The target is nitrogen regulatory protein P-II from Chitinophagaceae: MKLLMVTCLKESCNAVAQLFGKASIQVFSMTDVIGKKDGHQASLVDNWFSSGEEEYDSAIIFSFTNEGNAEKAMSLIDEYNDSVSNNFPIRAFVLPVERSNF

The starting binder is a 117-residue nanobody (VHH): QVQLAESGGGLVQPGGSLRLSCSASGGDFNKFIMGWYRQAPGKQRELVASILNIRVEITNYADSVKGRFTISRDNVEKRVYLEMNNLKPEDTAVYYCNARYKDDNYWGQGTQVTVSS

Folding the sequences together gives this model.
Amino acid sequence: MKLLMVTCLKESCNAVAQLFGKASIQVFSMTDVIGKKDGHQASLVDNWFSSGEEEYDSAIIFSFTNEGNAEKAMSLIDEYNDSVSNNFPIRAFVLPVERSNF
Amino acid sequence: QVQLAESGGGLVQPGGSLRLSCSASGGDFNKFIMGWYRQAPGKQRELVASILNIRVEITNYADSVKGRFTISRDNVEKRVYLEMNNLKPEDTAVYYCNARYKDDNYWGQGTQVTVSS
């Protein structure tokens, strides 16, 4: 079992949901987050989904799925990012689930 | 170099339907994000619908048109369509075809849609 974790701008959530559906990922969760980058701190506090804006509406979308579905979703996300080619790519992470209670 | 030509605009009564068509020439049509935008008098141009065709089809719609409008594309004939149903006076605008790829951004000349009694 894998955790597929996706971060994106809030306006990209619909695209992520469609990509998940095409990868046979039909159950997933989403939460809104506020991405922050404090230019005042200009130090070690960089948000990896930040575009240089101080604050922006973002989302985390995630699913516990099998490796095959996760890899298909990763491939589709890469193709989407290449086609859209903007400063706010969808970012995805596949993590192993070490233990769960179902 | 991409050229876009819209057609299908016109005058229609509220509740009516129209189908807009956009033909594309030049460039590699299959790589473009195709879209329809509209601009009403005194307002900013806004996205109506967009369609991207990687290995799968991804569509987006403005909230105001969801369930009423449908975007589609024909990659063989290099055309994009906007099927507009249950039209409202608020849909009155000039509708523009758009094609985007990376930093490239192409526009048609626009077609007028008027929804009036």
């Amino acid at each position: 079992m894998k955790l597929l974790m996706v971060t994106c701008l809030k306006e990209s959530c619909n695209a992520v949901a469609q990509l998940f559906g095409k990868a046979s990922i039909q159950v997933f969760s989403m939460t809104d987050v506020i991405g922050k980058k404090d230019g005042h701190q200009a130090s070690l506090v960089d948000n990896w989904f930040s575009s240089g804006e101080e604050e922006y509406d973002s989302a985390i979308i995630f699913s516990f799925t099998n490796e095959g579905n996760a890899e298909k979703a990763m491939s589709l996300i890469d193709e989407y990012n290449d086609s859209v080619s903007n400063n706010f790519p969808i970012r995805a992470f596949v993590l192993p689930v070490e233990r769960s209670n179902f | 170099q991409v050229q876009l030509a819209e057609s299908g605009g016109g005058l229609v009564q509220p509740g009516g339907s129209l189908r807009l068509s956009c033909s594309a020439s030049g460039g590699d049509f299959n790589k473009f994000i195709m879209g329809w935008y509209r601009q009403a008098p005194g307002k900013q141009r806004e996205l109506v619908a967009s369609i991207l065709n990687i290995r799968v089809e991804i569509t987006n719609y403005a909230d105001s048109v969801k369930g009423r409008f449908t975007i589609s594309r024909d990659n063989v004939e290099k055309r994009v369509y906007l099927e507009m149903n249950n039209l409202k006076p608020e849909d009155t605008a000039v509708y523009y075809c758009n094609a985007r790829y990376k930093d490239d951004n192409y526009w048609g000349q626009g077609t007028q849609v008027t929804v009036s009694s």

The site is mostly helical. One stretch of the target supplies Asn14, Ala15, Gln18, Leu19 and Lys22, and another runs from Lys72 to Val84, followed by Ser85 in a loop. The nanobody meets it mainly through CDR2. Numbering is sequential along each chain, not an antibody scheme. All structures here are computed, and each mutation's effect is inferred from a model's assessment of the interface, not measured.

## Candidate 1: I58V

The binder's Ile58, in CDR2, lies against the target's Ala15, Gln18, Leu19 and Tyr80. Shortening it to valine leaves the design about as likely to bind, by the model. Val58 keeps the same neighbors, so this patch seems to tolerate a smaller hydrophobic group. A hydrogen bond from framework Asn60 to the target's Asn14 disappears at no evident cost. The starting design stays.

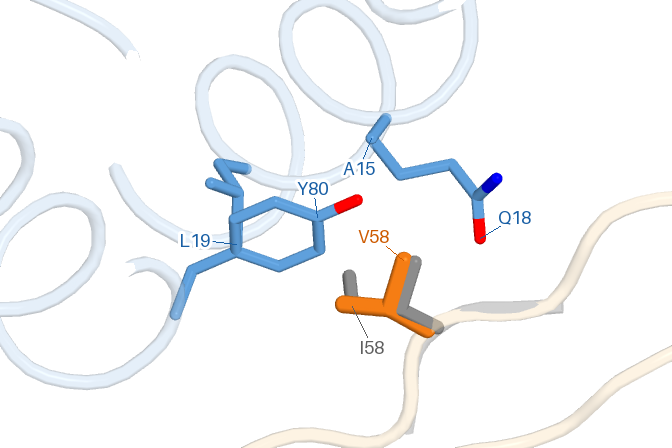
I58V beside the target's Ala15, Gln18, Leu19 and Tyr80, with the old side chain gray, the new one orange and target residues blue. Each close-up shows one of several predicted models, with close polar atoms joined by dashes; the text follows the consensus of the predictions, so the two can differ.

## Candidate 2: K102Q

Lys102 in CDR3 rests on the target's Ser85. With glutamine there, the design is neither a better nor a poorer predicted binder. Gln102 also reaches Ser85, suggesting that this contact needs no positive charge. The binder's Asn60 again loses its hydrogen bond, and the mutation is not kept.

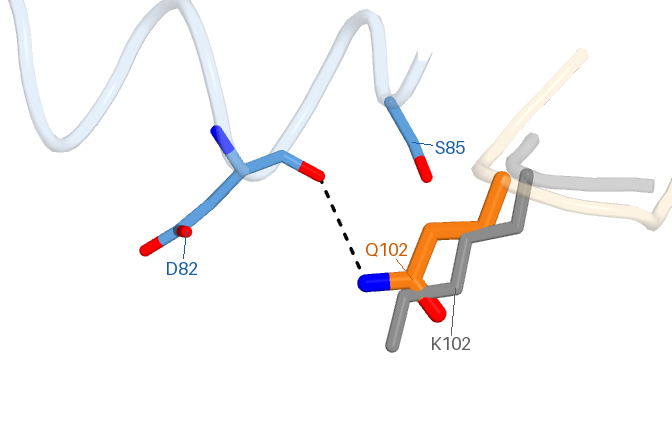
K102Q with the target's Asp82 and Ser85.

## Candidate 3: I33L and I58R

Ile33 in CDR1, which touches the target's Val84, becomes leucine, while Ile58, on the patch around Leu19 and Tyr80, becomes arginine. The model finds this pair far less likely to bind than the starting design and cannot place it reliably. A long, charged arginine could be awkward on that largely nonpolar patch, but either mutation might be responsible.

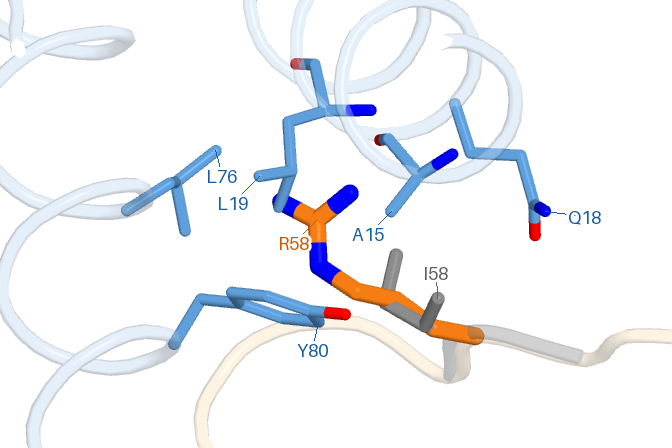
I58R, laid onto the starting design's pose, with the target's Ala15, Gln18, Leu19, Leu76 and Tyr80.

## Candidate 4: V56E and I58V

Val56 in CDR2 sits against the target's Lys22 and Leu76. Changing it to glutamate, together with I58V, gives a much poorer predicted binder. No dependable pose emerges. Since I58V alone is neutral, Glu56 is the likely cause. A nearby lysine might seem to invite an acid, but valine probably uses that lysine's hydrocarbon stem, and a carboxylate would be costly to bury beside Leu76.

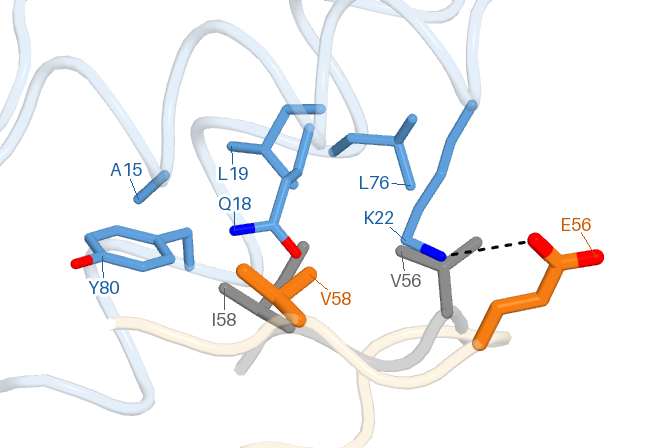
V56E and I58V with the target's Ala15, Gln18, Leu19, Lys22, Leu76 and Tyr80.

## Candidate 5: L52K

Leu52 in CDR2 contacts the target's Tyr80 and Ser83. Lysine in its place makes the design less likely to bind, by the model. The pose is too uncertain to read contacts from, though a flexible, charged side chain is plausibly a poor substitute for a hydrophobic one against the tyrosine ring.

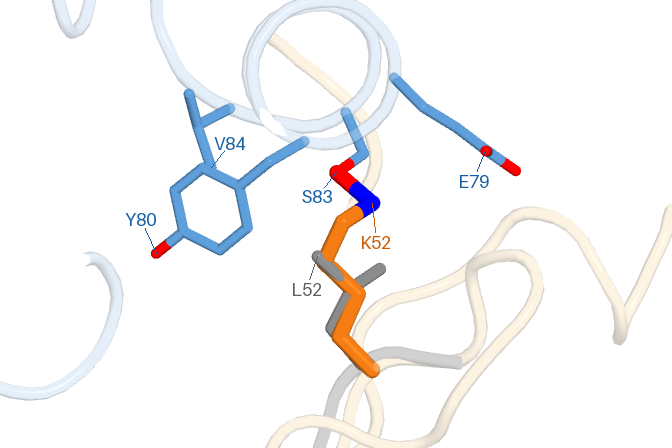
L52K with the target's Glu79, Tyr80, Ser83 and Val84.

## Candidate 6: I58L

Here Ile58, which covers the target's Ala15, Gln18, Leu19 and Tyr80, becomes its isomer leucine. The result is an equally good predicted binder, near enough. Leu58 gives up Ala15 but holds the rest, so hydrophobic character seems to matter more here than exact branching. The starting design remains the best design so far.

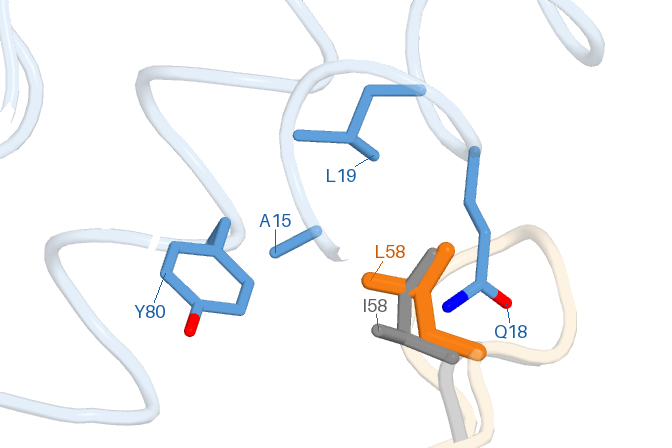
I58L with the target's Ala15, Gln18, Leu19 and Tyr80.

## Candidate 7: L52V

Leu52, next to the target's Tyr80 and Ser83, is shortened to valine. By the model, this candidate is more likely to bind, and it becomes the best design so far. Val52 keeps Tyr80 and lets go of Ser83. Elsewhere, the binder's Lys102 forms a salt bridge with the target's Asp82, and Asn60 loses its bond to Asn14. A compact hydrophobic residue may let the loops settle more comfortably against the helix.

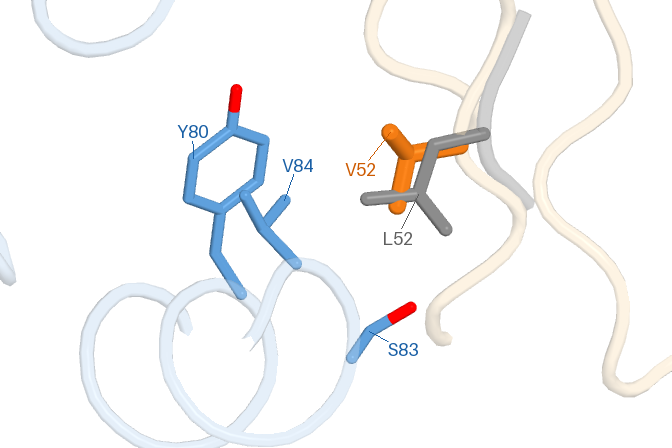
L52V with the target's Tyr80, Ser83 and Val84.

## Candidate 8: R55T

Arg55 in CDR2 hydrogen-bonds to the target's Ser75 and lies along Glu79, forming a salt bridge with it. Substituting threonine produces a better predicted binder, so R55T is carried forward with L52V. Thr55 hydrogen-bonds to Glu79 through both backbone and side chain, and the binder's Val56 now sits steadily on the target's Leu76. The short residue may allow a closer approach, which could be worth more than a flexible arginine's salt bridge.

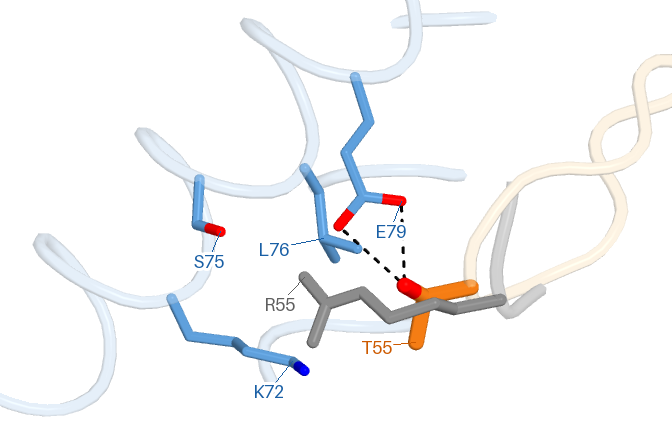
R55T with the target's Lys72, Ser75, Leu76 and Glu79.

## Candidate 9: I33Y and T59S

Ile33, on the target's Val84, becomes tyrosine, and Thr59 in CDR2 becomes serine. In the best design so far, Thr59 makes backbone hydrogen bonds to the target's Asn14 and Gln18, and its side chain also bonds to Gln18. The double mutant is far less likely to bind, by the model. Tyr33 still touches Val84, while Ser59 retains only the backbone bond to Gln18. The lost bonds may matter, but so may tyrosine's bulk.

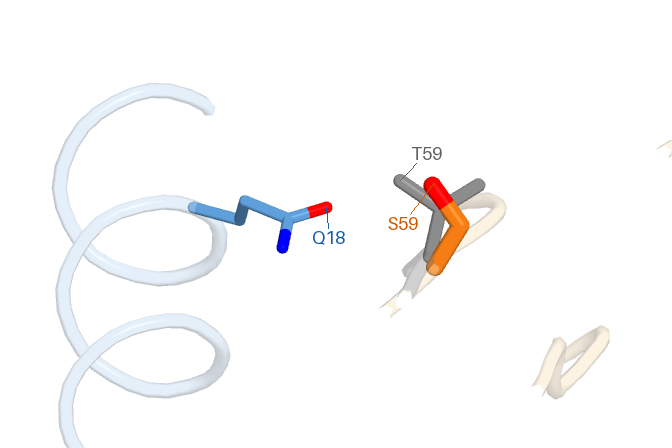
T59S with the target's Gln18.

## Candidate 10: I54A

Ile54 in CDR2 nestles against the target's Glu79 and Tyr80. Trimming it to alanine yields a much poorer predicted binder. Ala54 has no lasting contact, and its neighbors rearrange: Thr55 touches Glu79 without hydrogen-bonding to it, and Val56 trades its packing against Lys22 for a backbone bond to it and contact with Leu19. Isoleucine appears to both fill space and hold the loop in position.

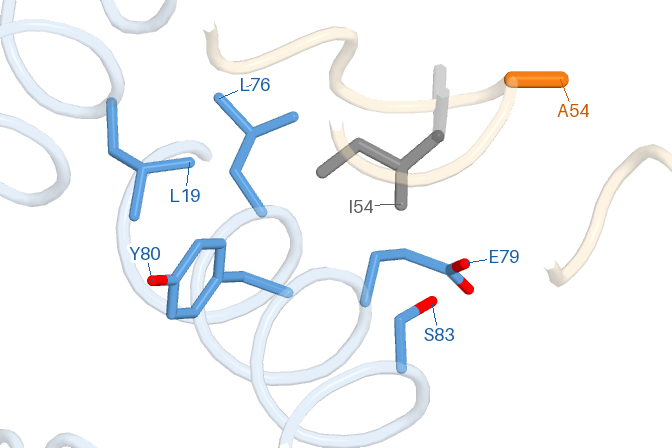
I54A with the target's Leu19, Leu76, Glu79, Tyr80 and Ser83.

## Candidate 11: I33L

This time Ile33, the partner of the target's Val84, changes to leucine on its own. The model rates the design far less likely to bind. Leu33 still meets Val84, so the contacts do not explain the drop. Isoleucine branches closer to the backbone and may better support the local conformation. This also means that candidate 3 cannot be blamed on Arg58 in particular.

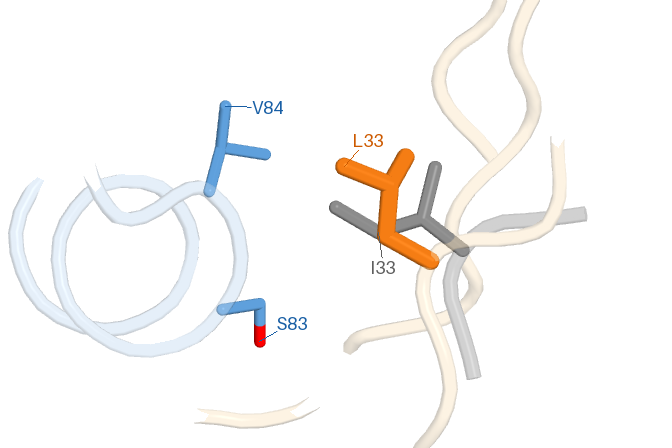
I33L with the target's Ser83 and Val84.

## Candidate 12: I33E

Glutamate now replaces Ile33 opposite the target's Val84. This is a far poorer predicted binder than the best design so far. Glu33 only grazes Ser83, Val84 and Ser85. The binder's Val52 picks up Ser83, while Val56 slips off Leu76. The likely problem is that a charged group cannot provide the hydrophobic contact that Val84 favors.

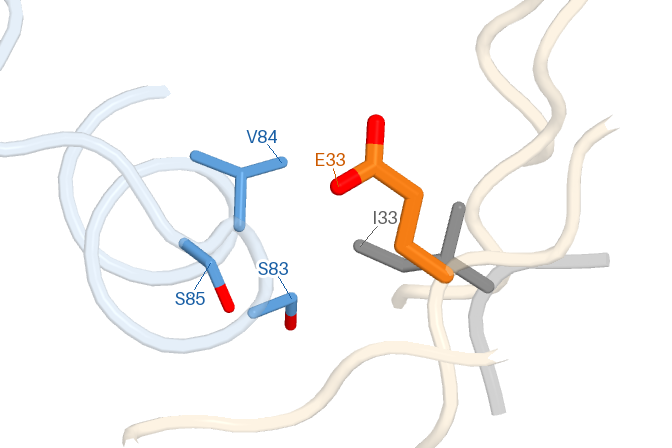
I33E with the target's Ser83, Val84 and Ser85.

## Candidate 13: F32Y and K102H

Phe32 in CDR1 becomes tyrosine, and Lys102 in CDR3 becomes histidine. Neither original residue has a persistent target contact in the best design so far, where the earlier Lys102 salt bridge does not hold. Together the mutations make the design more likely to bind, by the model, and both are kept. His102 hydrogen-bonds to the backbone of the target's Asp82 and rests on Ser85, while Tyr32 makes no regular contact. Histidine offers the more visible explanation, but tyrosine could help indirectly, and neither is tested alone.

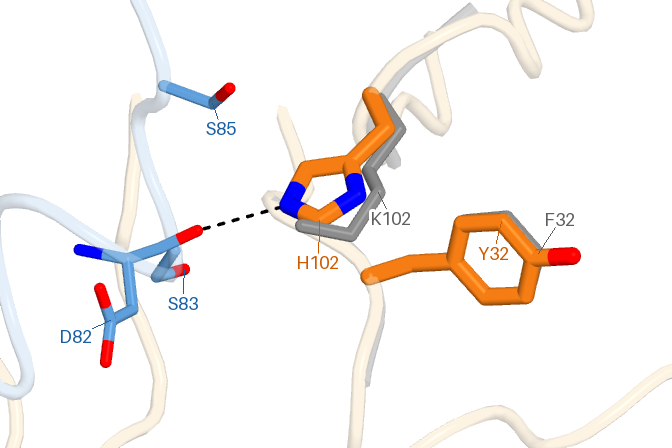
F32Y and K102H with the target's Asp82, Ser83 and Ser85.

## Candidate 14: I54P and V56I

Proline replaces Ile54, which lies on the target's Glu79 and Tyr80, and isoleucine replaces Val56, which lies on Lys22 and Leu76. The outcome is a much poorer predicted binder. Pro54 loses steady contact, and Ile56 moves over to Glu79 and Tyr80, with a backbone bond to Lys22. The binder's Asn53 gains a bond to Ser83 and Ile58 reaches Lys22, but Thr55 loses its backbone bond to Glu79. Proline may distort the loop, although the two mutations cannot be separated.

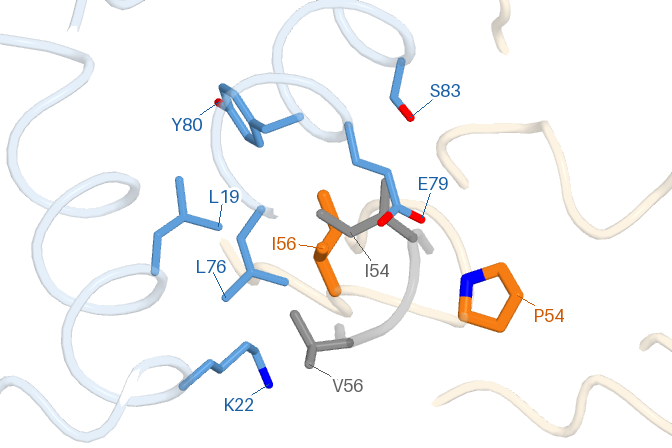
I54P and V56I with the target's Leu19, Lys22, Leu76, Glu79, Tyr80 and Ser83.

## Candidate 15: V56D and E57L

Val56, against the target's Lys22 and Leu76, becomes aspartate. Its CDR2 neighbor Glu57, which only brushes Gln18 and Lys22, becomes leucine. By the model, the pair is much less likely to bind, and its placement is uncertain. The result echoes candidate 4 and fits the idea that position 56 dislikes acids, though Leu57 may contribute.

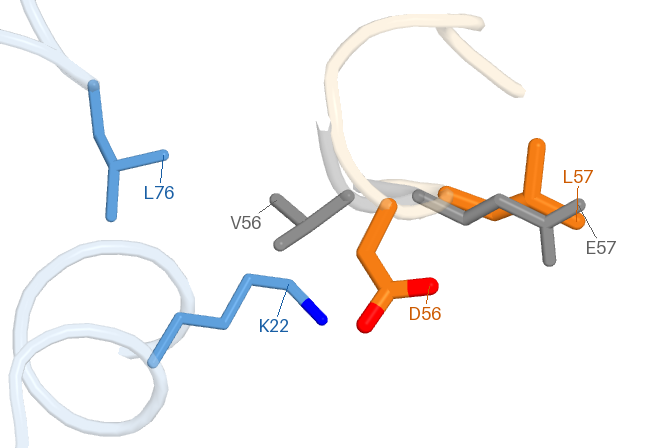
V56D and E57L with the target's Lys22 and Leu76.

## Candidate 16: T59G

Thr59 hydrogen-bonds to the target's Asn14 and Gln18. Removing its side chain with glycine gives a poorer predicted binder. Like serine earlier, Gly59 keeps only the backbone bond to Gln18. Serine has a hydroxyl too, so threonine's branched shape may be what holds both hydroxyl and backbone in place.

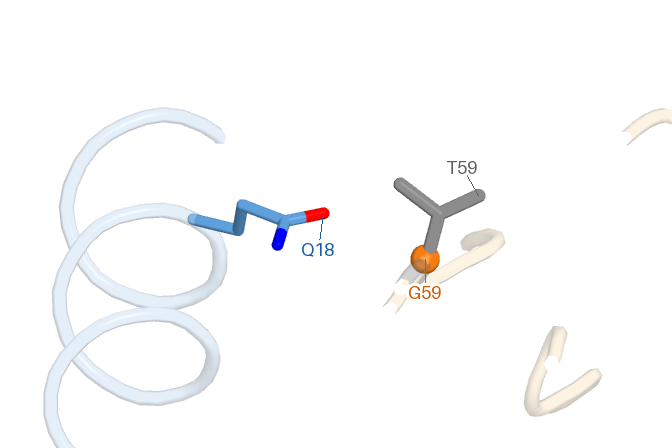
T59G with the target's Gln18.

## Candidate 17: I33Y

Tyrosine alone now replaces Ile33 beside the target's Val84. The design is less likely to bind, by the model. Tyr33 maintains the contact and the binder's Val52 also reaches Val84, so lost contact is not the explanation. As with leucine, shape may be the issue. The drop is smaller than in candidate 9, hinting that T59S adds a cost there, although the parent designs differ.

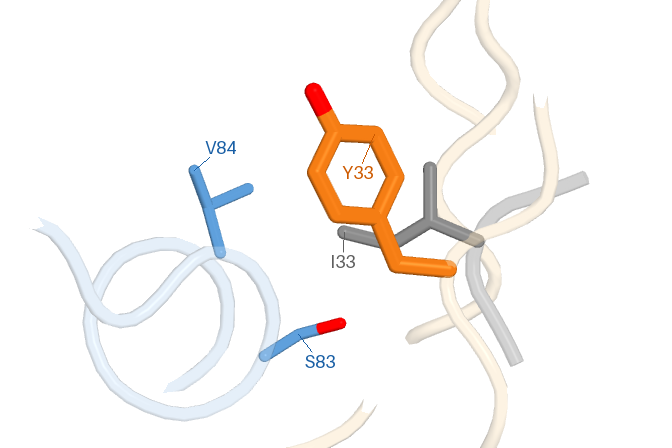
I33Y with the target's Ser83 and Val84.

## Candidate 18: I54L

Ile54, against the target's Glu79 and Tyr80, is swapped for leucine. This makes a far poorer predicted binder. Leu54 touches the same residues, so the contacts offer no explanation. Taken with alanine and proline, it suggests that this position needs isoleucine's particular shape as well as its size.

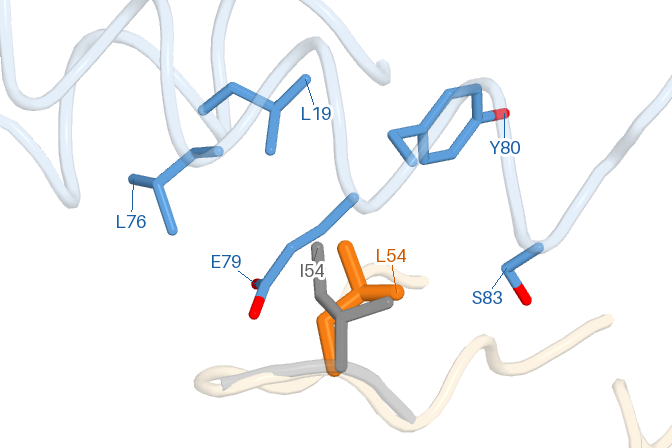
I54L with the target's Leu19, Leu76, Glu79, Tyr80 and Ser83.

## The final design

The best overall is candidate 13, carrying F32Y, L52V, R55T and K102H: QVQLAESGGGLVQPGGSLRLSCSASGGDFNKYIMGWYRQAPGKQRELVASIVNITVEITNYADSVKGRFTISRDNVEKRVYLEMNNLKPEDTAVYYCNARYHDDNYWGQGTQVTVSS

It is a far better predicted binder than the starting design, and its interface is modelled with confidence.

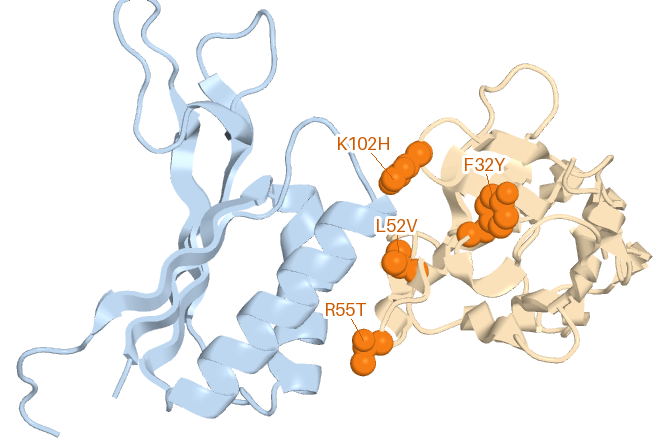
The whole final complex, with the target pale blue, the binder pale orange and the side chains that differ from the start shown as orange spheres.

## What this target wants

The predictions favor compact hydrophobic side chains on CDR2, covering the target's Leu19, Leu76 and Tyr80. On the binder, that means valine at 52, isoleucine at 54 and valine at 56, with isoleucine, valine or leucine about equal at 58. In CDR1, they favor isoleucine at 33 against the target's Val84.

Around this core, the model prefers short hydrogen-bonding residues: Thr55 for the target's Glu79, and Thr59 for Asn14 and Gln18. His102, introduced together with Tyr32, adds a contact to the target's Asp82 backbone.

The predictions argue against lysine at 52, glutamate at 33 and probably acids at 56, even with the target's Lys22 nearby. They also discourage removing the side chain at 59 or reshaping Ile33 and Ile54, where even leucine carries a large predicted cost.